# A nanobody against a bacterial HEPN domain-containing protein

The target was a bacterial HEPN domain-containing protein: MHDVNKDMELSRYRFSLAEETYKSAKMCFDNGFYRDCINRSYYAVFYGVRAVLALESIDFKRHKDVVAHFNKEFVATGKFPGEMGRRLARLKMKREESDYNDFFIASADEAKAQLESVEYILPLIGKYLEACNPKIHEYNDL

The starting nanobody, numbered sequentially along its chain, was: QVQLQESGGGLVQAGGSLRLSCAASGNTFGFIYMGWYRQAPGKEREFVAAIILNGNADYADSVKGRFTISRDNAKNTVYLQMNSLKPEDTAVYYCASSVGRYWGQGTQVTVSS

Folding the sequences together gives this model.
């Protein structure tokens, strides 16, 4: 039995975590911590994607499964623009590069590009979650 | 935790204007997506307007051209300028963040004919 209210609550929590992580990414950028900005930018979007997946009661453990499912079921189907898929792929690649390449040097330009991708992606996710709001159950206690 | 407080509601004649404010306090990280909603007696709560980080806004069709949402990030405040008010705009107006994770207590707007 599917519990729409619990799925929506988890989705909202994950979206709020994405927003918090975005602020951390911006703080890192403003203070010149570009490697950390790239890392936090990826996780901001990752939590945002998991907010969308919560609406289908989907909880993959591996990052590649989360990203692959989102691209297949939400980007390739047109629920989100193809540009979101391209930006998500680059965010993931740059986070992996920054984490596992000992010679990676994070530039200001690259960190800014990744931060701008978060600023493109998260609002689209917010609008999608708004469209999925169950009206009566969400507002009865307010 | 985030606390949201609406203000600026009241009684106004049709054709008049009001400006609502939503002040946020506590952990106000992000503020990617902020929205205004309203609920008239006996009706479901409905979307009114939303504003995203870069200032771009979306509006319900019923208020488009009459209402303007804006934000002041330095004050952690979102505004709803309501012009050309109609009796059907009468409702309790709520602000929310994170697509309904955090809600204010609401402010009453009453538009008399």
């Amino acid at each position: 039995m599917h519990d729409v209210n619990k799925d929506m609550e988890l989705s909202r929590y994950r979206f709020s975590l994405a927003e918090e992580t975005y602020k951390s990414a911006k703080m890192c950028f403003d203070n010149g911590f570009y490697r950390d900005c790239i890392n936090r930018s990826y996780y901001a979007v990752f939590y945002g994607v998991r907010a969308v997946l919560a609406l289908e009661s989907i909880d993959f453990k591996r990052h590649k499964d989360v990203v692959a499912h989102f691209n297949k079921e939400f980007v390739a189907t047109g629920k989100f623009p193809g540009e979101m898929g391209r930006r998500l792929a680059r965010l993931k690649m740059k986070r992996e590069e920054s984490d596992y390449n000992d010679f990676f040097i994070a530039s200001a330009d690259e960190a800014k590009a990744q931060l701008e991708s978060v600023e493109y992606i998260l609002p689209l996710i917010g609008k999608y979650l708004e469209a999925c709001n169950p009206k009566i159950h969400e507002y009865n206690d307010l | 935790q985030v606390q949201l407080q609406e203000s600026g509601g009241g009684l106004v004649q049709a054709g008049g204007s009001l400006r609502l404010s939503c002040a946020a306090s506590g952990n106000t990280f992000g503020f990617i997506y902020m929205g205004w909603y309203r609920q008239a007696p006996g009706k479901e709560r409905e979307f009114v307007a939303a504003i995203i980080l870069n200032g771009n806004a979306d509006y319900a069709d019923s208020v488009k051209g009459r209402f303007t949402i804006s934000r002041d990030n330095a004050k952690n405040t979102v505004y709803l300028q309501m012009n050309s008010l109609k009796p059907e705009d009468t409702a309790v107006y709520y602000c929310a963040s994170s697509v309904g994770r955090y809600w204010g207590q609401g402010t009453q707007v009453t538009v008399s004919s």

All structures and effects on binding described here came from computation, not experiment.

## I32W and G100Q

Together, I32W in CDR1 and G100Q in CDR3 were predicted to be strongly deleterious. The binder's Ile32 had rested against target residues Glu19, Tyr22, Leu122 and Pro123, with a backbone hydrogen bond to Glu19, while its Gly100 had only grazed the target's Arg12. The variant could not be placed reliably. Both changes added bulk, so crowding was plausible at either site.

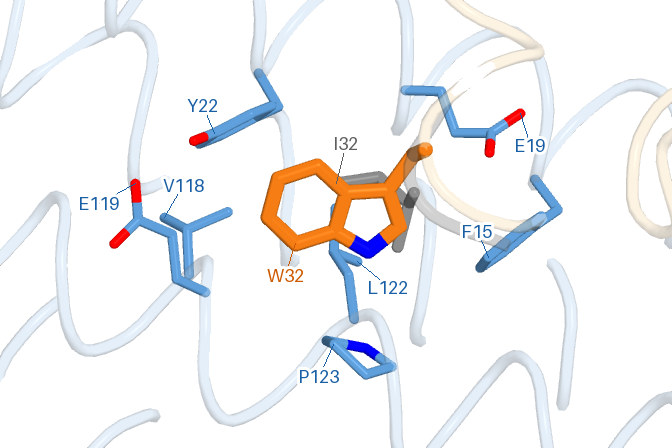
I32W overlaid on the earlier pose, with the old side chain gray, the new one orange, and target residues including Glu19, Tyr22, Leu122 and Pro123 blue. Each close-up shows one of several predicted models, with close polar atoms joined by dashes; the text goes by what most predictions agree on, which may be fewer bonds.

## V99E

With V99E in CDR3, the modelled interaction got much weaker. Val99 had nestled among the target's Phe15, Gly126, Leu129 and Glu130 and made a backbone hydrogen bond to its Arg12. No dependable pose emerged with glutamate, probably because a carboxylate would have had to shed water beside hydrophobic side chains and another acid.

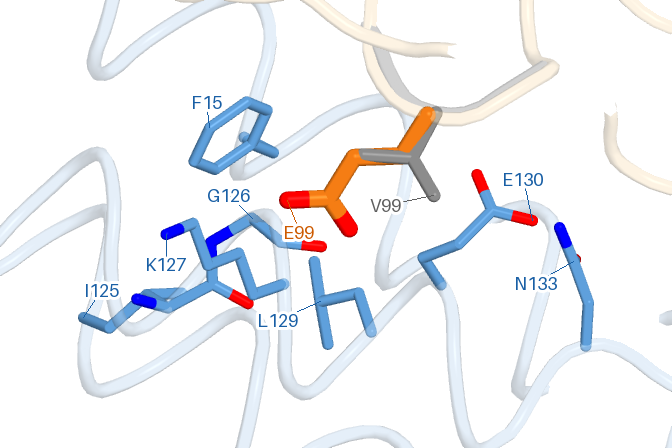
V99E overlaid on the earlier pose, near target residues Phe15, Gly126, Leu129 and Glu130.

## F31D and G100N

The variant carrying F31D and G100N was expected to be a far weaker binder. The nanobody's Phe31 and Gly100 had merely brushed the target's Glu19 and Arg12, respectively, so lost contacts did not explain why its position became uncertain. Either residue may have helped to shape its own loop.

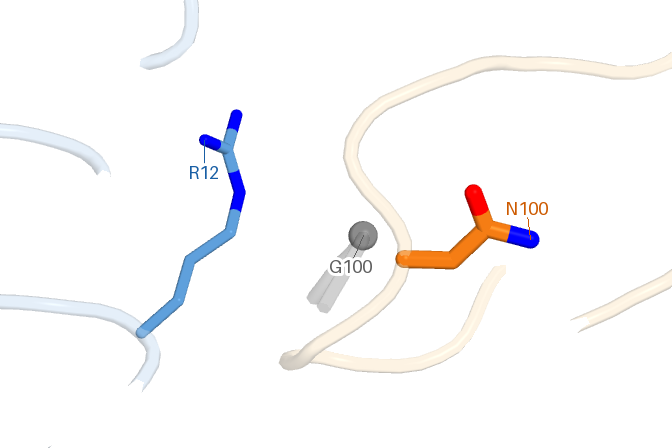
G100N beside the target's Arg12.

## G30T and F31Y

The adjacent CDR1 changes G30T and F31Y were predicted to be deleterious. Gly30 had lightly touched the target's Glu19 and Lys23; Thr30 kept only the touch on Glu19, and Tyr31 found no lasting partner. Elsewhere in the binder, Ile32 lost its backbone hydrogen bond and Ser98 its packing against target Ser16, although Trp103 gained contact with target Ile136. These peripheral changes seemed to disturb more central contacts.

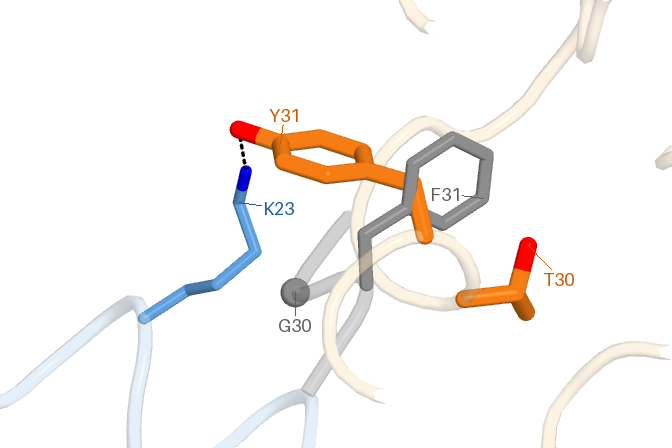
G30T and F31Y near the target's Lys23, with the old binder overlaid on the new pose.

## Y33R

Y33R in CDR1 was predicted to be roughly neutral, and it was not carried forward. Tyr33 had lain against the target's Phe15, Gly126, Lys127 and Glu130, with a backbone hydrogen bond to Glu19. Arginine gave up the Phe15 and Glu19 contacts but kept the others and formed a salt bridge with Glu130. The binder's Val99 also gained packing against target Arg12, while its Tyr37 lost packing against Glu130. Gains and losses apparently cancelled.

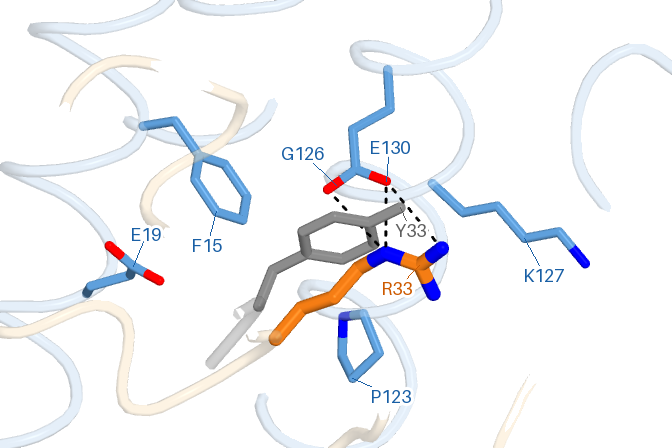
Y33R among target residues Phe15, Glu19, Gly126, Lys127 and Glu130.

## V99F

V99F made the modelled interaction much weaker. Valine's contacts with the target's Phe15, Gly126, Leu129 and Glu130 gave way to a complex with no well-defined arrangement. Since phenylalanine is also hydrophobic, the likely difficulty was fitting its ring into the space that valine had occupied.

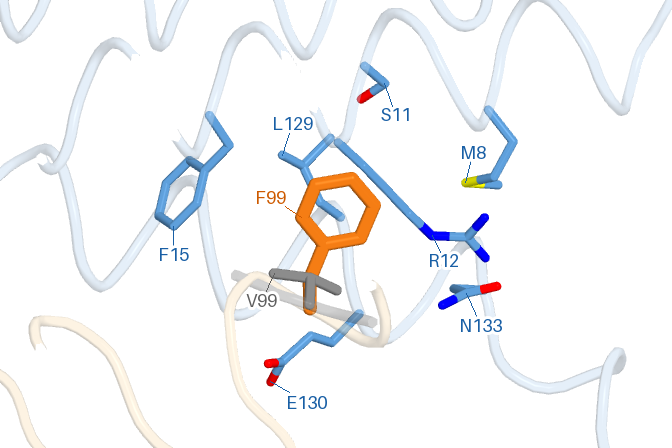
V99F with target residues Arg12, Phe15, Leu129 and Glu130.

## V99L

The change V99L was predicted to be strongly deleterious. Leucine still reached the target's Phe15 and Leu129, but the contacts with Gly126 and Glu130 and the backbone hydrogen bond to Arg12 disappeared. Leucine is longer than valine and branches farther from the backbone, so it may have held CDR3 out of position. This site appeared to select for shape as well as hydrophobicity.

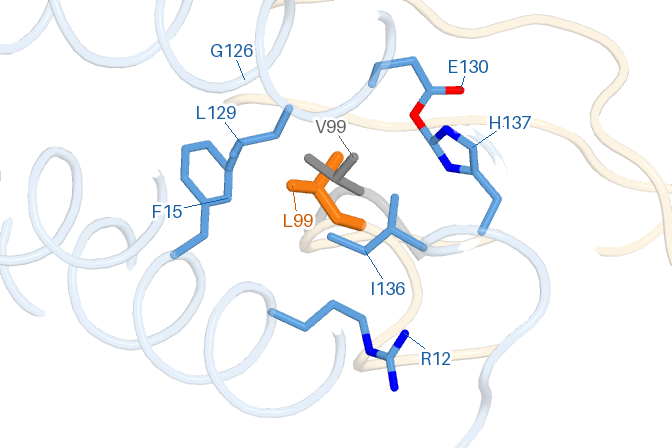
V99L amid the target's Arg12, Phe15, Gly126, Leu129 and Glu130.

## V99K and R101N

Combining V99K and R101N in CDR3 gave what was expected to be a much weaker binder. Arg101 had stretched along the target's Arg12 and Tyr13 and hydrogen-bonded to its Ser16. The variant, which had no trustworthy pose, shortened that side chain and put a charge in valine's largely hydrophobic site. Either change could have been costly.

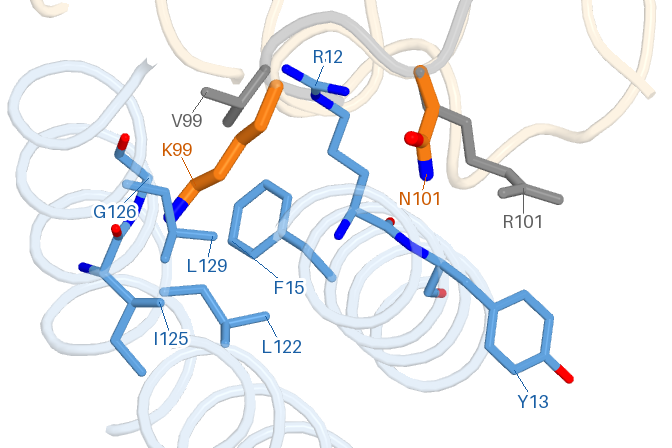
V99K and R101N overlaid on the earlier pose, with target residues Arg12, Tyr13, Phe15 and Leu129.

## I52E and L53F

When CDR2 received I52E and L53F, the modelled interaction got weaker. Glu52 touched the target's Pro123, as isoleucine had, while Phe53 kept leucine's contact with target Glu119 but lost that with Tyr22. The cost may have come from this lost packing, from setting a charge against a nonpolar proline ring, or from both.

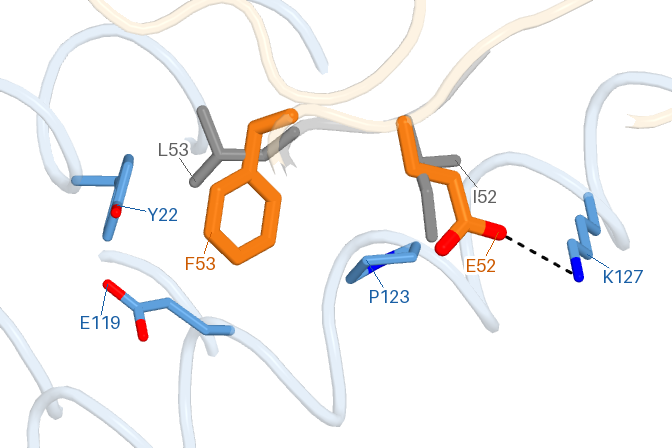
I52E and L53F near the target's Tyr22, Glu119, Pro123 and Lys127.

## Y33K and L53T

Y33K paired with L53T was predicted to be highly deleterious. The binder's Tyr33 had spanned target Phe15 and Glu130, and its Leu53 had covered target Tyr22 and Glu119; no new contacts could be assigned with confidence. Lysine may have been a poor stand-in for the flat groups of tyrosine and arginine, but its effect could not be separated from that of the shorter threonine.

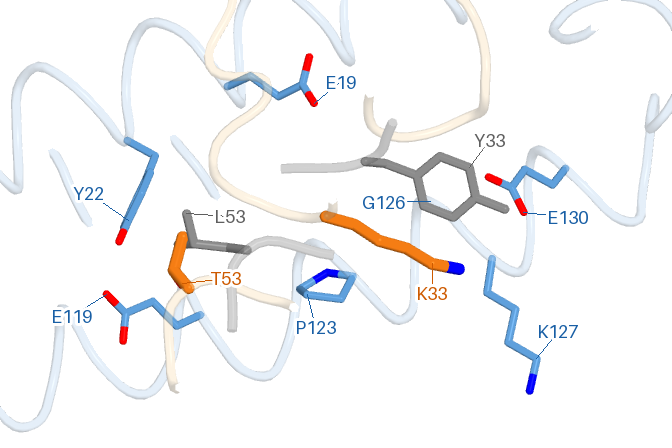
Y33K and L53T with target residues Glu19, Tyr22, Glu119 and Glu130.

## L53G

The L53G variant was expected to be a weaker binder. Without a side chain, position 53 no longer engaged the target's Tyr22 and Glu119, and a new hydrogen bond from binder Gln39 to target Asn140 did not compensate. Leucine's packing therefore seemed useful, although glycine may also have loosened the loop.

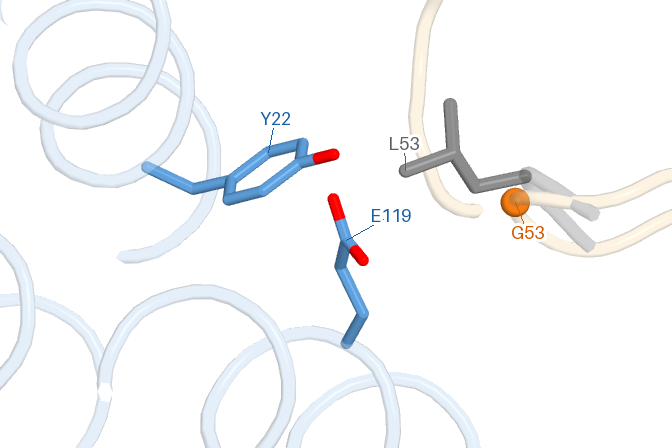
L53G beside the target's Tyr22 and Glu119.

## Y33T and L53D

The modelled interaction became far weaker with Y33T and L53D, leaving the starting design as the running best. No convincing binding geometry remained. Threonine was probably too short to reproduce Tyr33's reach across the target's Phe15 and Glu130, while aspartate placed a charge where leucine had met target Tyr22 and Glu119. This variant alone could not apportion the loss.

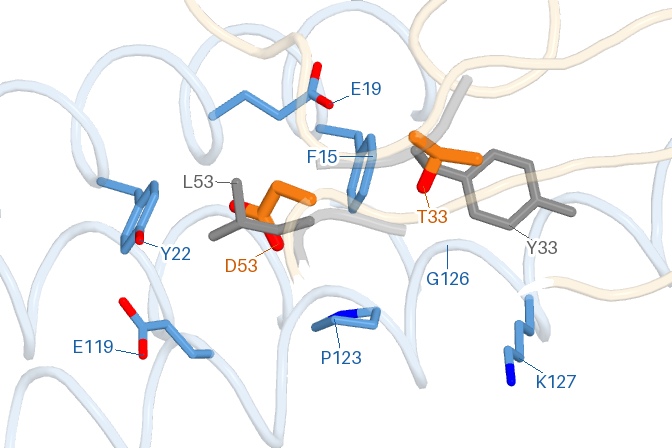
Y33T and L53D overlaid on the earlier pose, near target residues Phe15, Glu19, Tyr22 and Glu119.

## I52F and L53D

I52F together with L53D was predicted to be beneficial, and this variant became the running best. Where Ile52 had met only the target's Pro123, Phe52 lay against Tyr22, Leu122 and Pro123, a nonpolar patch well suited to an aromatic ring. Asp53 exchanged leucine's packing for a salt bridge with target Lys26.

The pose shifted as well. The binder's Asp58 reached target Lys127, while its Ile32 lost the backbone hydrogen bond to target Glu19 and the contacts with Leu122 and Pro123. Phe52 thus appeared to take over part of Ile32's role, though neither change was tested alone. Because L53D was accommodated here, the preceding variant's loss probably reflected Y33T or the absence of Phe52.

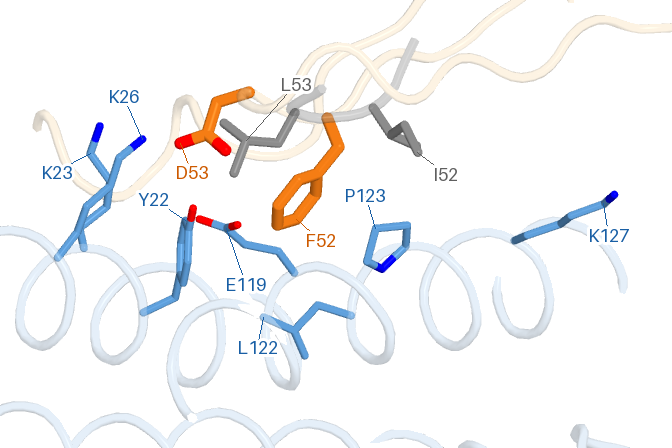
I52F and L53D with the target's Tyr22, Lys26, Leu122 and Pro123.

## Y33R and V99E

Added to the new running best, Y33R and V99E were predicted to be strongly deleterious. The binder's Tyr33 and Val99 had both contacted target Phe15 and Glu130, and their replacement left no reliable pose. On the starting design, Y33R had been about neutral and V99E very damaging in the predictions, making the glutamate the likelier cause.

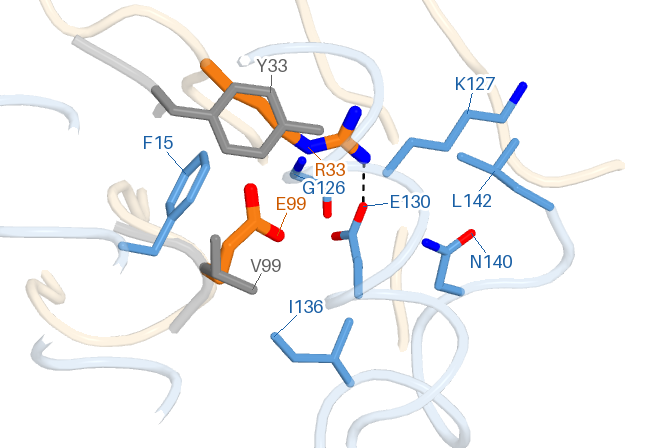
Y33R and V99E with target residues Phe15, Gly126, Lys127 and Glu130.

## Y33W and Y102R

With Y33W in CDR1 and Y102R in CDR3, the nanobody was expected to be a much weaker binder. Its Tyr33 had fitted against the target's Phe15, Gly126 and Glu130, whereas its Tyr102 had scarcely reached target Asn140. The variant's placement was unresolved. Tryptophan may have been too large for the site, but an effect of Arg102 on CDR3 could not be excluded.

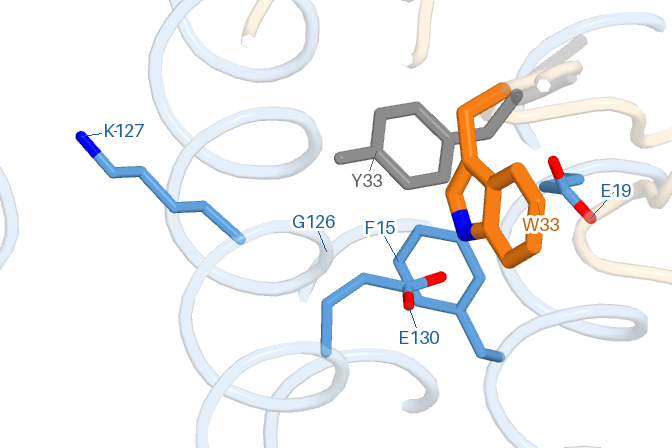
Y33W overlaid on the earlier pose, among the target's Phe15, Glu19, Gly126 and Glu130.

## F29Y

F29Y in CDR1 made the modelled interaction stronger and joined I52F and L53D in the running best. Phe29 had been lying against the target's Glu20, Lys23 and Met27. Tyrosine kept the first two contacts, and elsewhere the binder's Asp53 gained a hydrogen bond to target Tyr22. A hydroxyl-bearing ring may have suited these charged neighbours better, but no hydrogen bond from Tyr29 appeared, so its own contacts did not clearly explain the gain.

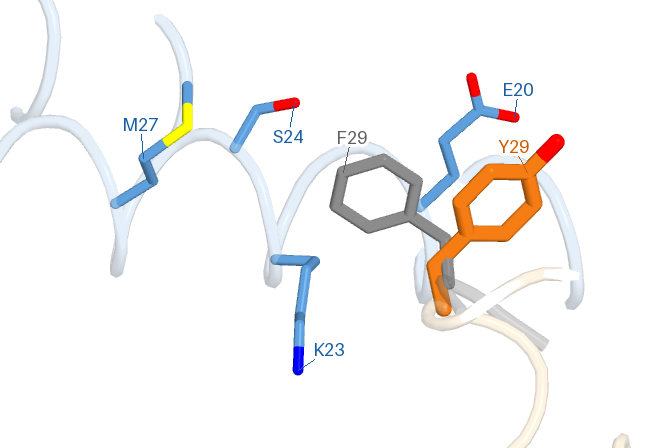
F29Y near target residues Glu20, Lys23, Ser24 and Met27.

## N54D and S98T

N54D in CDR2 and S98T in CDR3 were jointly predicted to be very deleterious. Asn54 had only skimmed the target's Glu119, while Ser98 had hydrogen-bonded to target Glu19. The variant lacked a credible pose. Repulsion between Asp54 and Glu119 was one possible cause, and crowding by threonine's extra methyl group was another.

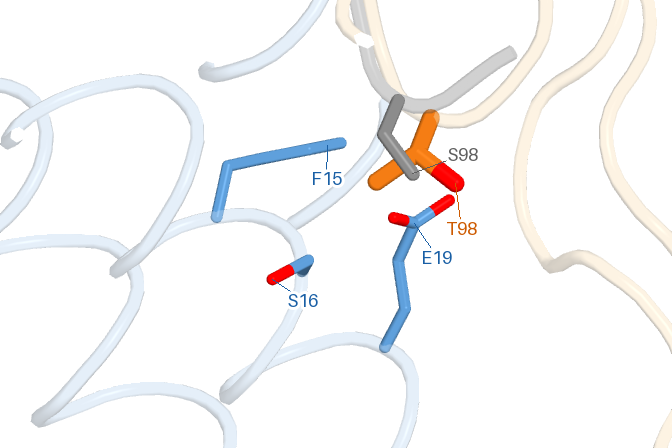
S98T overlaid on the earlier pose, beside the target's Phe15, Ser16 and Glu19.

## R101S

After R101S, the modelled interaction was weaker, and the change was not kept. Arg101 had extended across the target's Arg12, Tyr13 and Ser16, whereas serine made only glancing contact with Arg12. The binder's Val99 also lost its backbone hydrogen bond to Arg12, suggesting that the long arginine both covered the target helix and steadied CDR3.

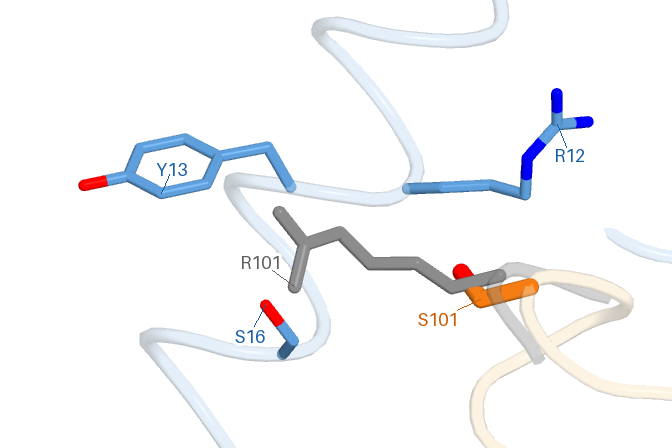
R101S with target residues Arg12, Tyr13 and Ser16.

## The design with F29Y, I52F and L53D

The best design overall carried F29Y, I52F and L53D: QVQLQESGGGLVQAGGSLRLSCAASGNTYGFIYMGWYRQAPGKEREFVAAIFDNGNADYADSVKGRFTISRDNAKNTVYLQMNSLKPEDTAVYYCASSVGRYWGQGTQVTVSS

It was expected to be a much stronger binder than the starting nanobody, although its interface was predicted with only moderate confidence.

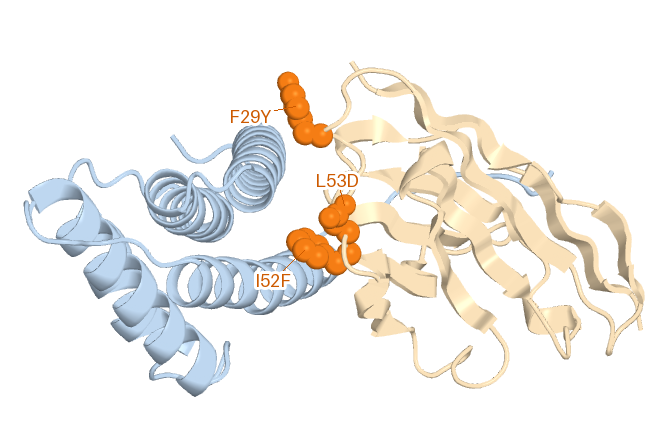
The whole final complex, with the target pale blue, the binder pale orange, and the side chains from F29Y, I52F and L53D as orange spheres.

## What the predictions favored against this target

The predictions favored keeping CDR3 intact. The clearest requirement was the compact Val99 against the target's Phe15 and Leu129, where leucine, phenylalanine and glutamate each caused a large computed loss. Nearby, the binder's long Arg101 was preferred to serine along target Arg12, Tyr13 and Ser16, and its small Ser98 supplied a hydrogen bond to target Glu19. The binder's Tyr33 and its framework residues Tyr37 and Phe47 gathered around target Glu130, with arginine an approximately neutral alternative at position 33 in the starting design.

The predicted gains lay around the target's Tyr22. They came from an aromatic ring at binder position 52 over target Tyr22, Leu122 and Pro123, paired with an aspartate at 53 facing target Lys26, and from a tyrosine at 29 beside target Glu20 and Lys23.

The predictions argued against adding bulk or charge at binder position 99, removing the side chain at 53, or cutting back Arg101. More tentatively, since these changes came only in pairs, they also disfavored enlarging Ile32 or Ser98, replacing Gly30, Phe31 or Gly100, placing an acid at 52 or 54, and putting lysine, threonine or tryptophan at 33.